# Designing a nanobody against THEP1

Our target is the nucleoside-triphosphatase THEP1 from Taibaiella chishuiensis.

Target sequence: MMKEKKGQIYLFSRAIRTGKTTALYNWVQDRPGAAGILTPDVHNRRVIYDIATKRYHTFEVADSYGGEKITIGRFLFAKEAFARARDILAAAVAQHPAWLVIDEAGKLELEQGEGLEPAILNTVRSYQSGQQDGQLLIVVRDSLLPQAINRYGLQDAIVLSEHLP

Starting nanobody, numbered sequentially along the chain: QVQLVESGGGLAKPGGSLRLSCVATGTIFNVYKVGWYRQAPGKDRELVAEIVLDLDINYADSVKGRFTISRDDAKNAVYLQMSDLKSEDTAVYYCNITKLRLKGEDFPEEDYWGQGTRVTVSS

Predicted complex (target, then binder):
């Protein structure tokens, strides 16, 4: 039985199965006071969902978008969307939520230190330093889990693979 | 439970301006899209302007350069600034807010509509 502990960090190793983003979204809806970011696919477009404000924001964009774009694989993302996401994470940390969720730490963050960084690192450090009473949940793909543990110093984090806490 | 209340319609002369407002009576979460539609007598309701998420803004060709949609989330409000009005802009204007819920493997949309505000443009 998993015991609730103040400031606990969880790594949710994302299965490659359909429905995991939806399961995370539903899990979050049942937890008042949750904060953080989800990045679900909506109508074939990746979007940012701000958990605390329950607002959708642009993330993935078309080639016609007039602002700066970041290419990840074959997809284009608005550069300003990453800045907004970092601001959302910083604001969430400052509110000391019962649950802070980061969906997800990916290759851009873990291999290049870009995208949501340094906001993810700063968030992890806030929990590791004892500044937070709530829980932190970071979603990471199975293939990137060792890199996340090493980069953030998360050898003591609880790793989940099938069930959310 | 959410009610949308439009205001700002009325009578205008060609070349004139009006500003439509749409205010929600309760807290709105999970907003995906906001927009203005219009319906002239004997015609189908048509899109005038919309904001999808926060960066995707679309206008009907007939109003581009003359109308501007905006929103103020702190006030739960959506606006349509109308300039250089023409007689063909005469219609009842409807505010629309679409919520999107991620539930299961479906993304059901839930549309909310105001009762409309009349705009009449005549010389």
């Amino acid at each position: 039985m998993m015991k609730e502990k103040k400031g606990q960090i969880y790594l949710f190793s994302r299965a490659i199965r359909t429905g995991k983003t939806t399961a995370l979204y539903n899990w979050v809806q049942d937890r008042p006071g949750a904060a953080g970011i989800l990045t679900p696919d909506v109508h074939n477009r990746r979007v940012i969902y701000d958990i605390a404000t329950k607002r959708y924001h642009t993330f993935e964009v078309a080639d016609s978008y007039g602002g700066e774009k970041i290419t990840i694989g074959r997809f284009l993302f608005a550069k300003e969307a990453f800045a907004r996401a970092r601001d959302i994470l910083a604001a969430a940390v400052a509110q000391h939520p019962a649950w802070l969720v980061i969906d997800e730490a990916g290759k851009l963050e873990l291999e290049q230190g870009e995208g949501l960084e340094p906001a993810i690192l700063n968030t992890v450090r806030s929990y590791q330093s004892g500044q937070q009473d709530g829980q932190l949940l970071i979603v990471v793909r199975d293939s990137l889990l060792p890199q996340a543990i090493n980069r953030y110093g998360l050898q003591d984090a609880i790793v989940l693979s099938e069930h959310l806490p | 439970q959410v009610q949308l209340v439009e205001s700002g319609g009325g009578l205008a002369k060609p070349g004139g301006s009006l500003r439509l407002s749409c205010v929600a009576t309760g807290t709105i979460f999970n907003v995906y899209k906001v927009g203005w539609y219009r319906q002239a007598p004997g015609k189908d309701r048509e899109l005038v302007a919309e904001i999808v998420l926060d960066l995707d803004i679309n206008y009907a060709d007939s109003v581009k350069g003359r109308f501007t949609i905006s929103r103020d989330d702190a006030k739960n409000a959506v606006y349509l600034q109308m300039s250089d009005l023409k007689s063909e802009d005469t219609a009842v204007y409807y505010c629309n807010i679409t919520k999107l819920r991620l539930k299961g493997e479906d993304f059901p949309e839930e549309d909310y509509w105001g009762q409309g505000t009349r705009v009449t443009v005549s010389s």

Every structure and outcome here is a computed prediction, untested by experiment.

## Round 1

G104→L, in the binder's CDR3, weakens predicted binding. Glycine grazes the target's T22 and N26, while leucine finds no lasting partner. Perhaps the loop benefits from glycine's flexibility.

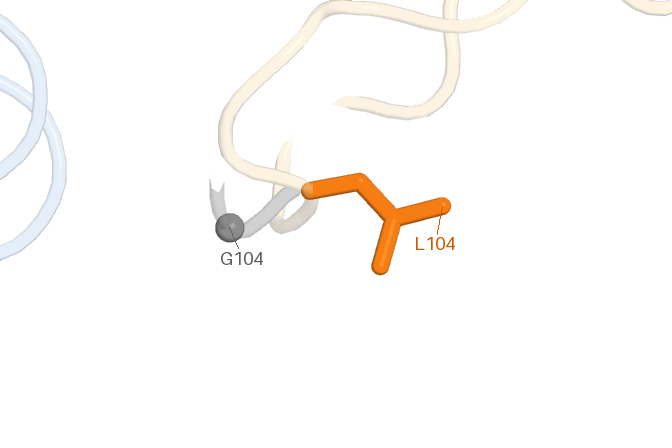
G104→L, with the old binder laid onto the new pose; close-ups show old side chains in gray, new in orange and target residues in blue, though none is near enough here. In every panel, a dashed line is a polar contact in that particular model; the text goes by what most predictions agree on, which may be fewer bonds.

## Round 2

Following V31→W in CDR1 and L100→F in CDR3, the target is expected to be bound worse than by the running best. Tryptophan loses valine's light touch on target K54 and Y56. Phenylalanine still lies against target V42 and Y56, but the backbone hydrogen bond to Y56 goes, as do those from binder N30 and Y32. Either larger side chain could be responsible.

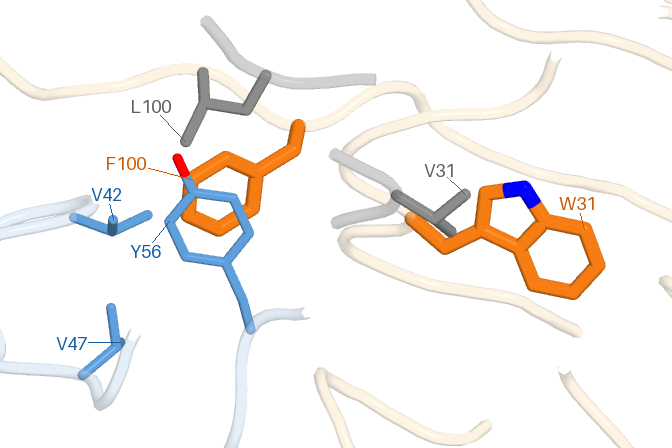
V31→W and L100→F, with target V42, V47 and Y56.

## Round 3

The computed binding call for L55→V, in CDR2, is a loss. Valine keeps the backbone hydrogen bond to target T58 and the packing against T58 and Y65, but misses E80. I infer that leucine's reach matters.

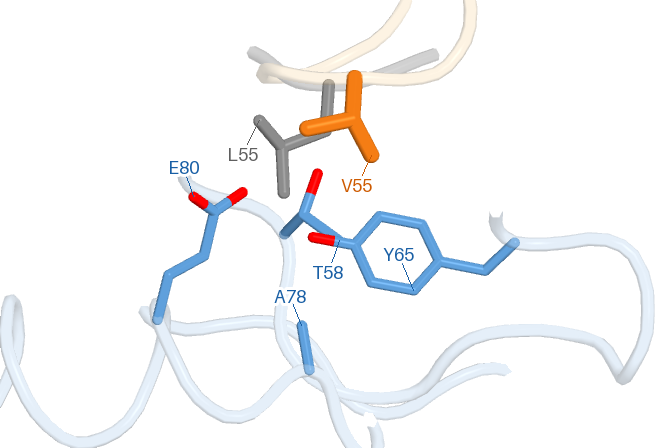
L55→V, with target T58, Y65, A78 and E80.

## Round 4

The way I read the prediction, L53→N with D54→L is a large loss for binding. In CDR2, L53 nestles against target V47, Y56, H57 and T58, while D54 hydrogen-bonds to H57 and T58 and forms a salt bridge with R84. The mutant cannot be placed reliably. Swapping greasy and polar character probably mismatches this surface, though we cannot separate the mutations.

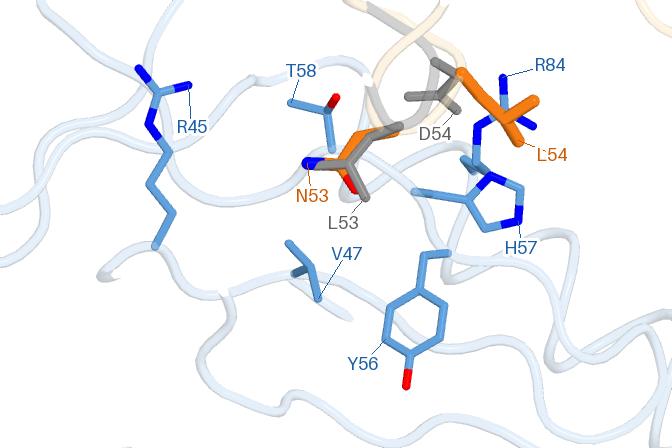
L53→N and D54→L, with target V47, Y56, H57, T58 and R84.

## Round 5

Mutant Y32→H with L100→F; predicted binding diminished. In CDR1, tyrosine covers target V42 and H43 and hydrogen-bonds to H43, whereas histidine only brushes H43. Position 100 again loses its backbone bond to target Y56, and binder N30 its hydrogen bonds. That repetition casts suspicion on phenylalanine without isolating it.

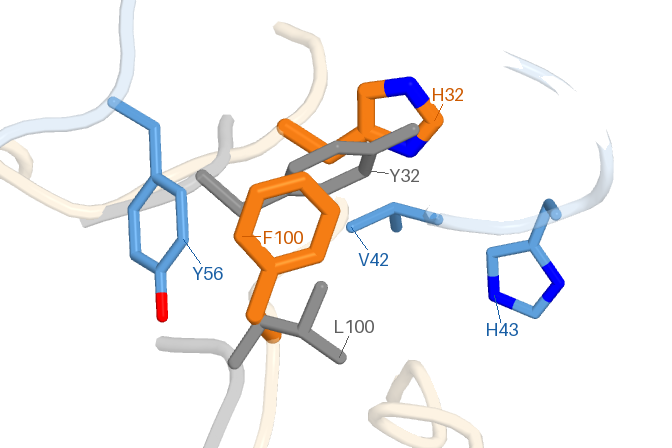
Y32→H and L100→F, with target V42, H43 and Y56.

## Round 6

My guess from the prediction is that D56→R weakens binding. This CDR2 aspartate sits just within reach of target R45 and T58. Arginine puts a positive charge beside R45, so repulsion is the likely cost.

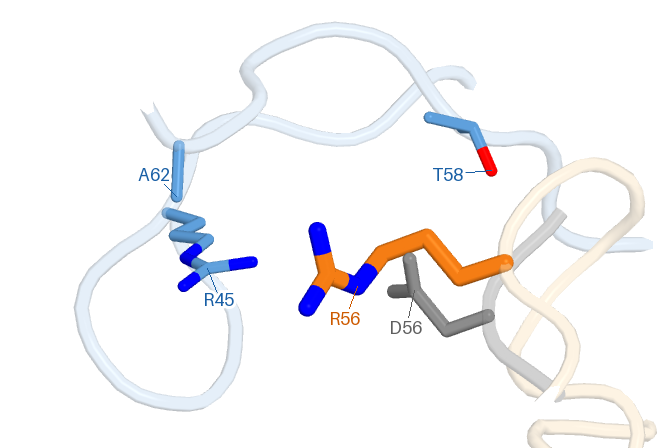
D56→R, with target R45, T58 and A62.

## Round 7

L102→M, in CDR3, has essentially no effect on predicted binding. Both side chains lean on target Y25, with methionine trading P40 for T22. Packing elsewhere comes and goes, apparently in balance, and we keep leucine.

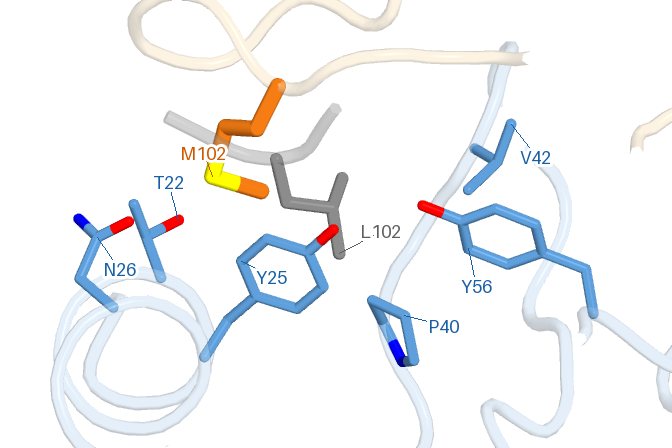
L102→M, with target T22, Y25 and P40.

## Round 8

Following G104→D, we expect the target to be bound worse than by the running best. Aspartate only skims target T22 and loses glycine's faint contact with N26. With both a greasy and a charged replacement faring poorly, I suspect a backbone preference.

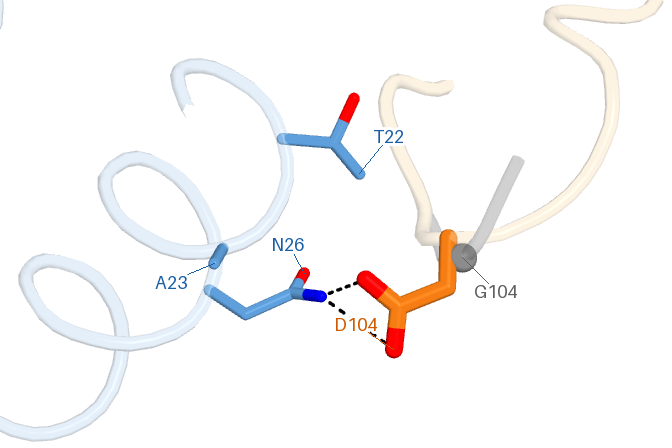
G104→D, with target T22, A23 and N26.

## Round 9

The computed call for L102→V is no real change. The pose shifts, however: valine keeps target Y25 and exchanges P40 for V42 and Y56. Binder K103 and E105 gain hydrogen bonds to target D41 and Y25, while binder F29 and N30 let go of target K54 and Y49. The trade seems even, and the starting design remains the running best.

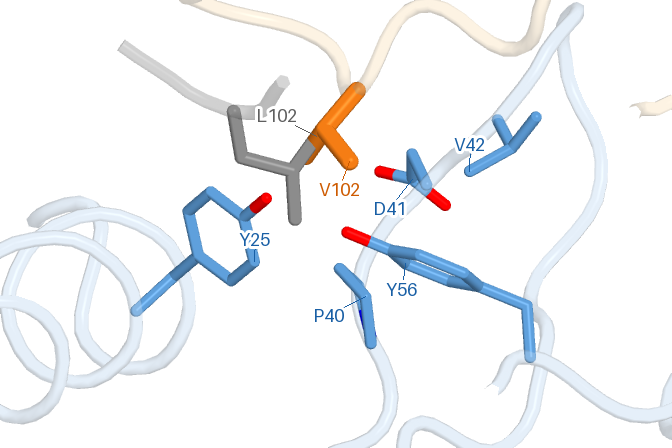
L102→V, with target Y25, P40, D41, V42 and Y56.

## Round 10

As I see it, F29→Y in CDR1 is a predicted gain for binding. Either ring rests on target K54, and binder D54 picks up a backbone hydrogen bond to target T58. The added hydroxyl has no evident partner, so the local contacts don't explain the gain. We carry Y29 forward.

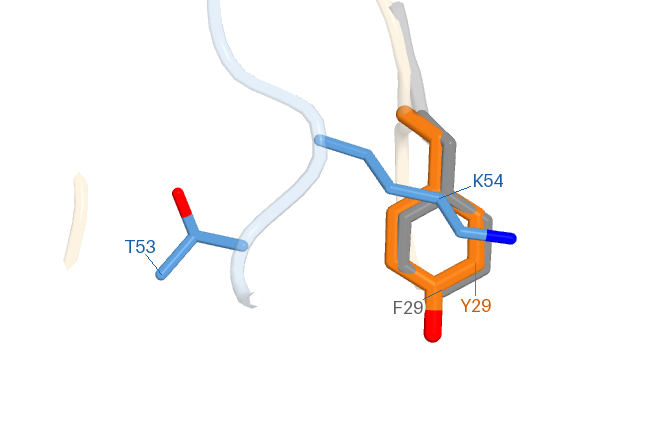
F29→Y, with target T53 and K54.

## Round 11

Mutant N30→I; modelled binding greatly diminished. This CDR1 asparagine hydrogen-bonds to target Y49 and pairs backbone to backbone with K54. Isoleucine offers only packing against K54 and Y56, and binder L100 loses its backbone bond to Y56 too. Hydrophobic contact seems a poor substitute for this polar anchor.

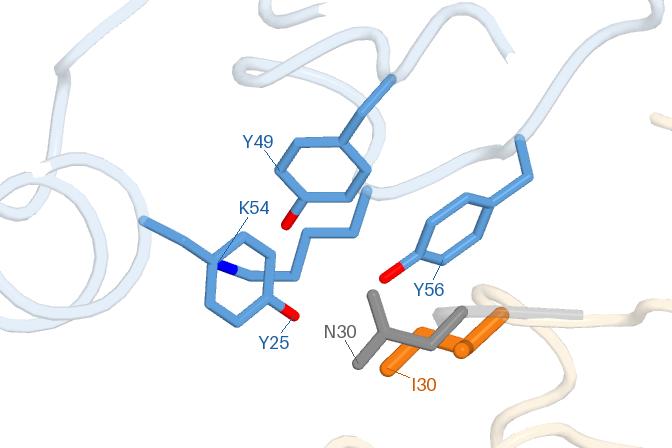
N30→I, with target Y25, Y49, K54 and Y56.

## Round 12

My guess, going by the prediction, is that L102→F with E110→Y strengthens binding. Where leucine meets target Y25 and P40, phenylalanine spreads across Y25, Q29, L38, Y49 and Y56. Binder L53, F107 and E109 also gain packing. Position 110, further along CDR3, makes no lasting contact either way, but could act indirectly. Both mutations join the running best.

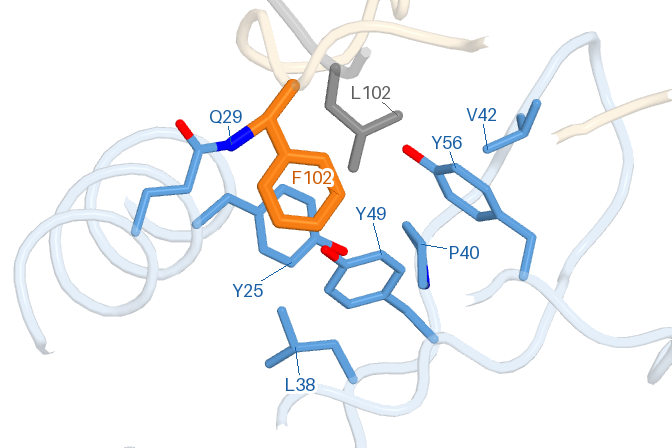
L102→F, with target Y25, Q29, L38, Y49 and Y56.

## Round 13

L55→I with L100→M weakens predicted binding. Isoleucine misses target E80, as valine does, and also gives up the backbone bond to T58. Methionine keeps its backbone bond to target Y56 and its contact with V42, but moves its packing from Y56 to H43. Either change may contribute.

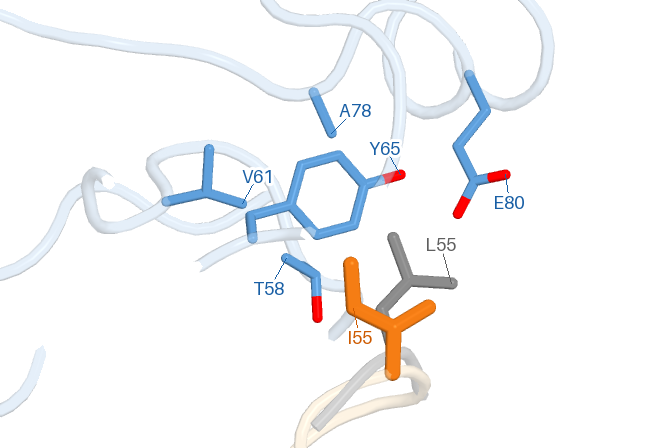
L55→I, with target T58, Y65 and E80.

## Round 14

Following N30→E and G104→H, the target is predicted to be bound about as well as by the running best. Glutamate preserves the bonds to target Y49 and K54 and adds one to Y25, which fits a need for hydrogen bonding here. Histidine merely grazes target T22. One mutation might offset the other, and neither is kept.

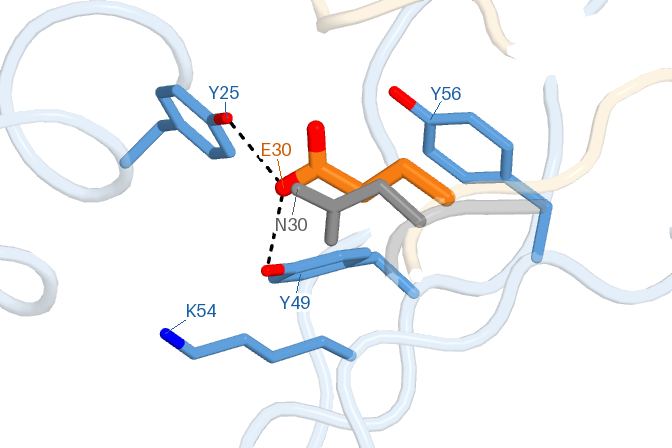
N30→E, with target Y25, Y49, K54 and Y56.

## Round 15

The computed binding call for G104→H with F107→S is a loss. In the running best, F107 of CDR3 covers target Y25, P40, V42 and Y56. Serine holds none of them, and binder F102 loses some packing too. Histidine again just brushes target T22, so I suspect the missing ring, though it isn't tested alone.

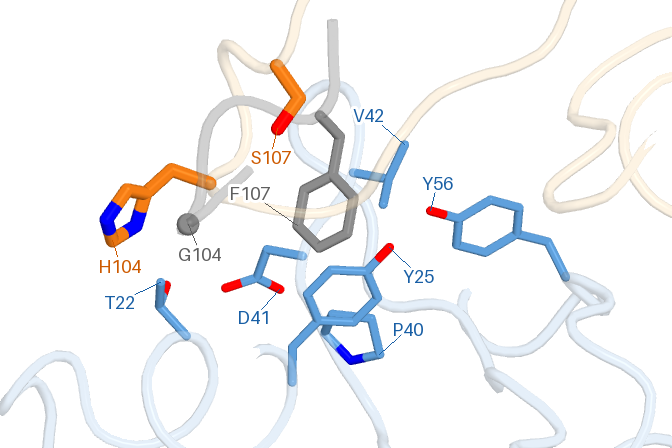
G104→H and F107→S, with target T22, Y25, P40, V42 and Y56.

## Round 16

The way I see it, D54→M with D56→W is a large predicted loss. In the running best, these aspartates form salt bridges with target R84 and R45 respectively, and D54 also hydrogen-bonds to H57 and T58. The mutant has no trustworthy pose, but bulky, uncharged side chains plausibly suit this arginine-flanked patch poorly.

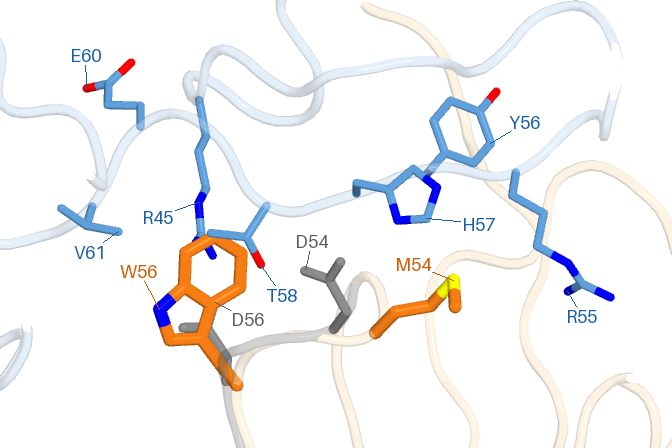
D54→M and D56→W laid onto the earlier pose, with target R45, H57 and T58.

## Round 17

Mutant E109→L; predicted binding sharply diminished. Both versions of this CDR3 residue touch target H43, so that contact doesn't explain it. Binder L100 loses its backbone bond to target Y56, and binder F102 slides from target Q29 and L38 toward T22 and N26. Glutamate may help set the loop's shape.

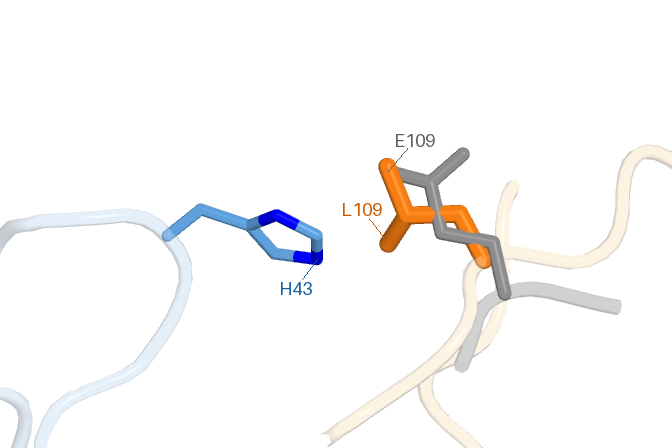
E109→L, with target H43.

## Round 18

My guess from the modelling is that F102→I strengthens binding. Isoleucine keeps target Y25 and takes P40 and V42 in place of Q29, L38, Y49 and Y56. Binder F107 gains target D41 and H43, while binder E109 leaves H43. The smaller side chain may let the loop settle better, and we keep it.

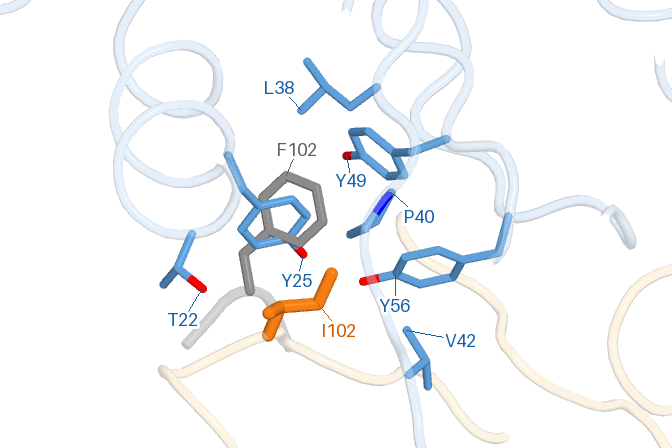
F102→I, with target Y25, L38, P40, V42, Y49 and Y56.

## What this target wants

The overall best carries F29→Y, L102→I and E110→Y, and is predicted to bind far better than the start, with a confidently modelled interface.

Final sequence: QVQLVESGGGLAKPGGSLRLSCVATGTIYNVYKVGWYRQAPGKDRELVAEIVLDLDINYADSVKGRFTISRDDAKNAVYLQMSDLKSEDTAVYYCNITKLRIKGEDFPEYDYWGQGTRVTVSS

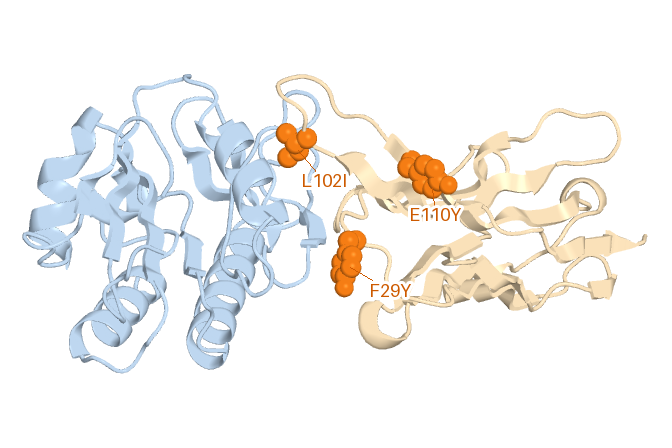
The final complex, with the target pale blue, the binder pale orange and the mutated side chains as orange spheres.

The predictions favor a binder that grips the target's stretch from K54 to T58 with backbone hydrogen bonds from all three loops. In CDR1, they favor tyrosine at 29 against target K54, a hydrogen-bonding side chain at 30 for target Y49, and keeping Y32 beside target V42 and H43. In CDR2, they favor leucines at 53 and 55, with aspartates at 54 and 56 facing target R84 and R45.

In CDR3, they favor hydrophobic L100, I102 and F107 around target V42. Position 102 accepts several greasy side chains, and the broadest contact is not the best. Glycine at 104 and glutamate at 109 are worth retaining, possibly for loop shape, while Y110 is never tested alone.

They argue against a positive charge at 56, β-branched residues at 55, and hydrophobic replacements at 30 or 109. From paired mutations only, they also discourage greasy residues at 54, phenylalanine at 100 and losing the ring at 107.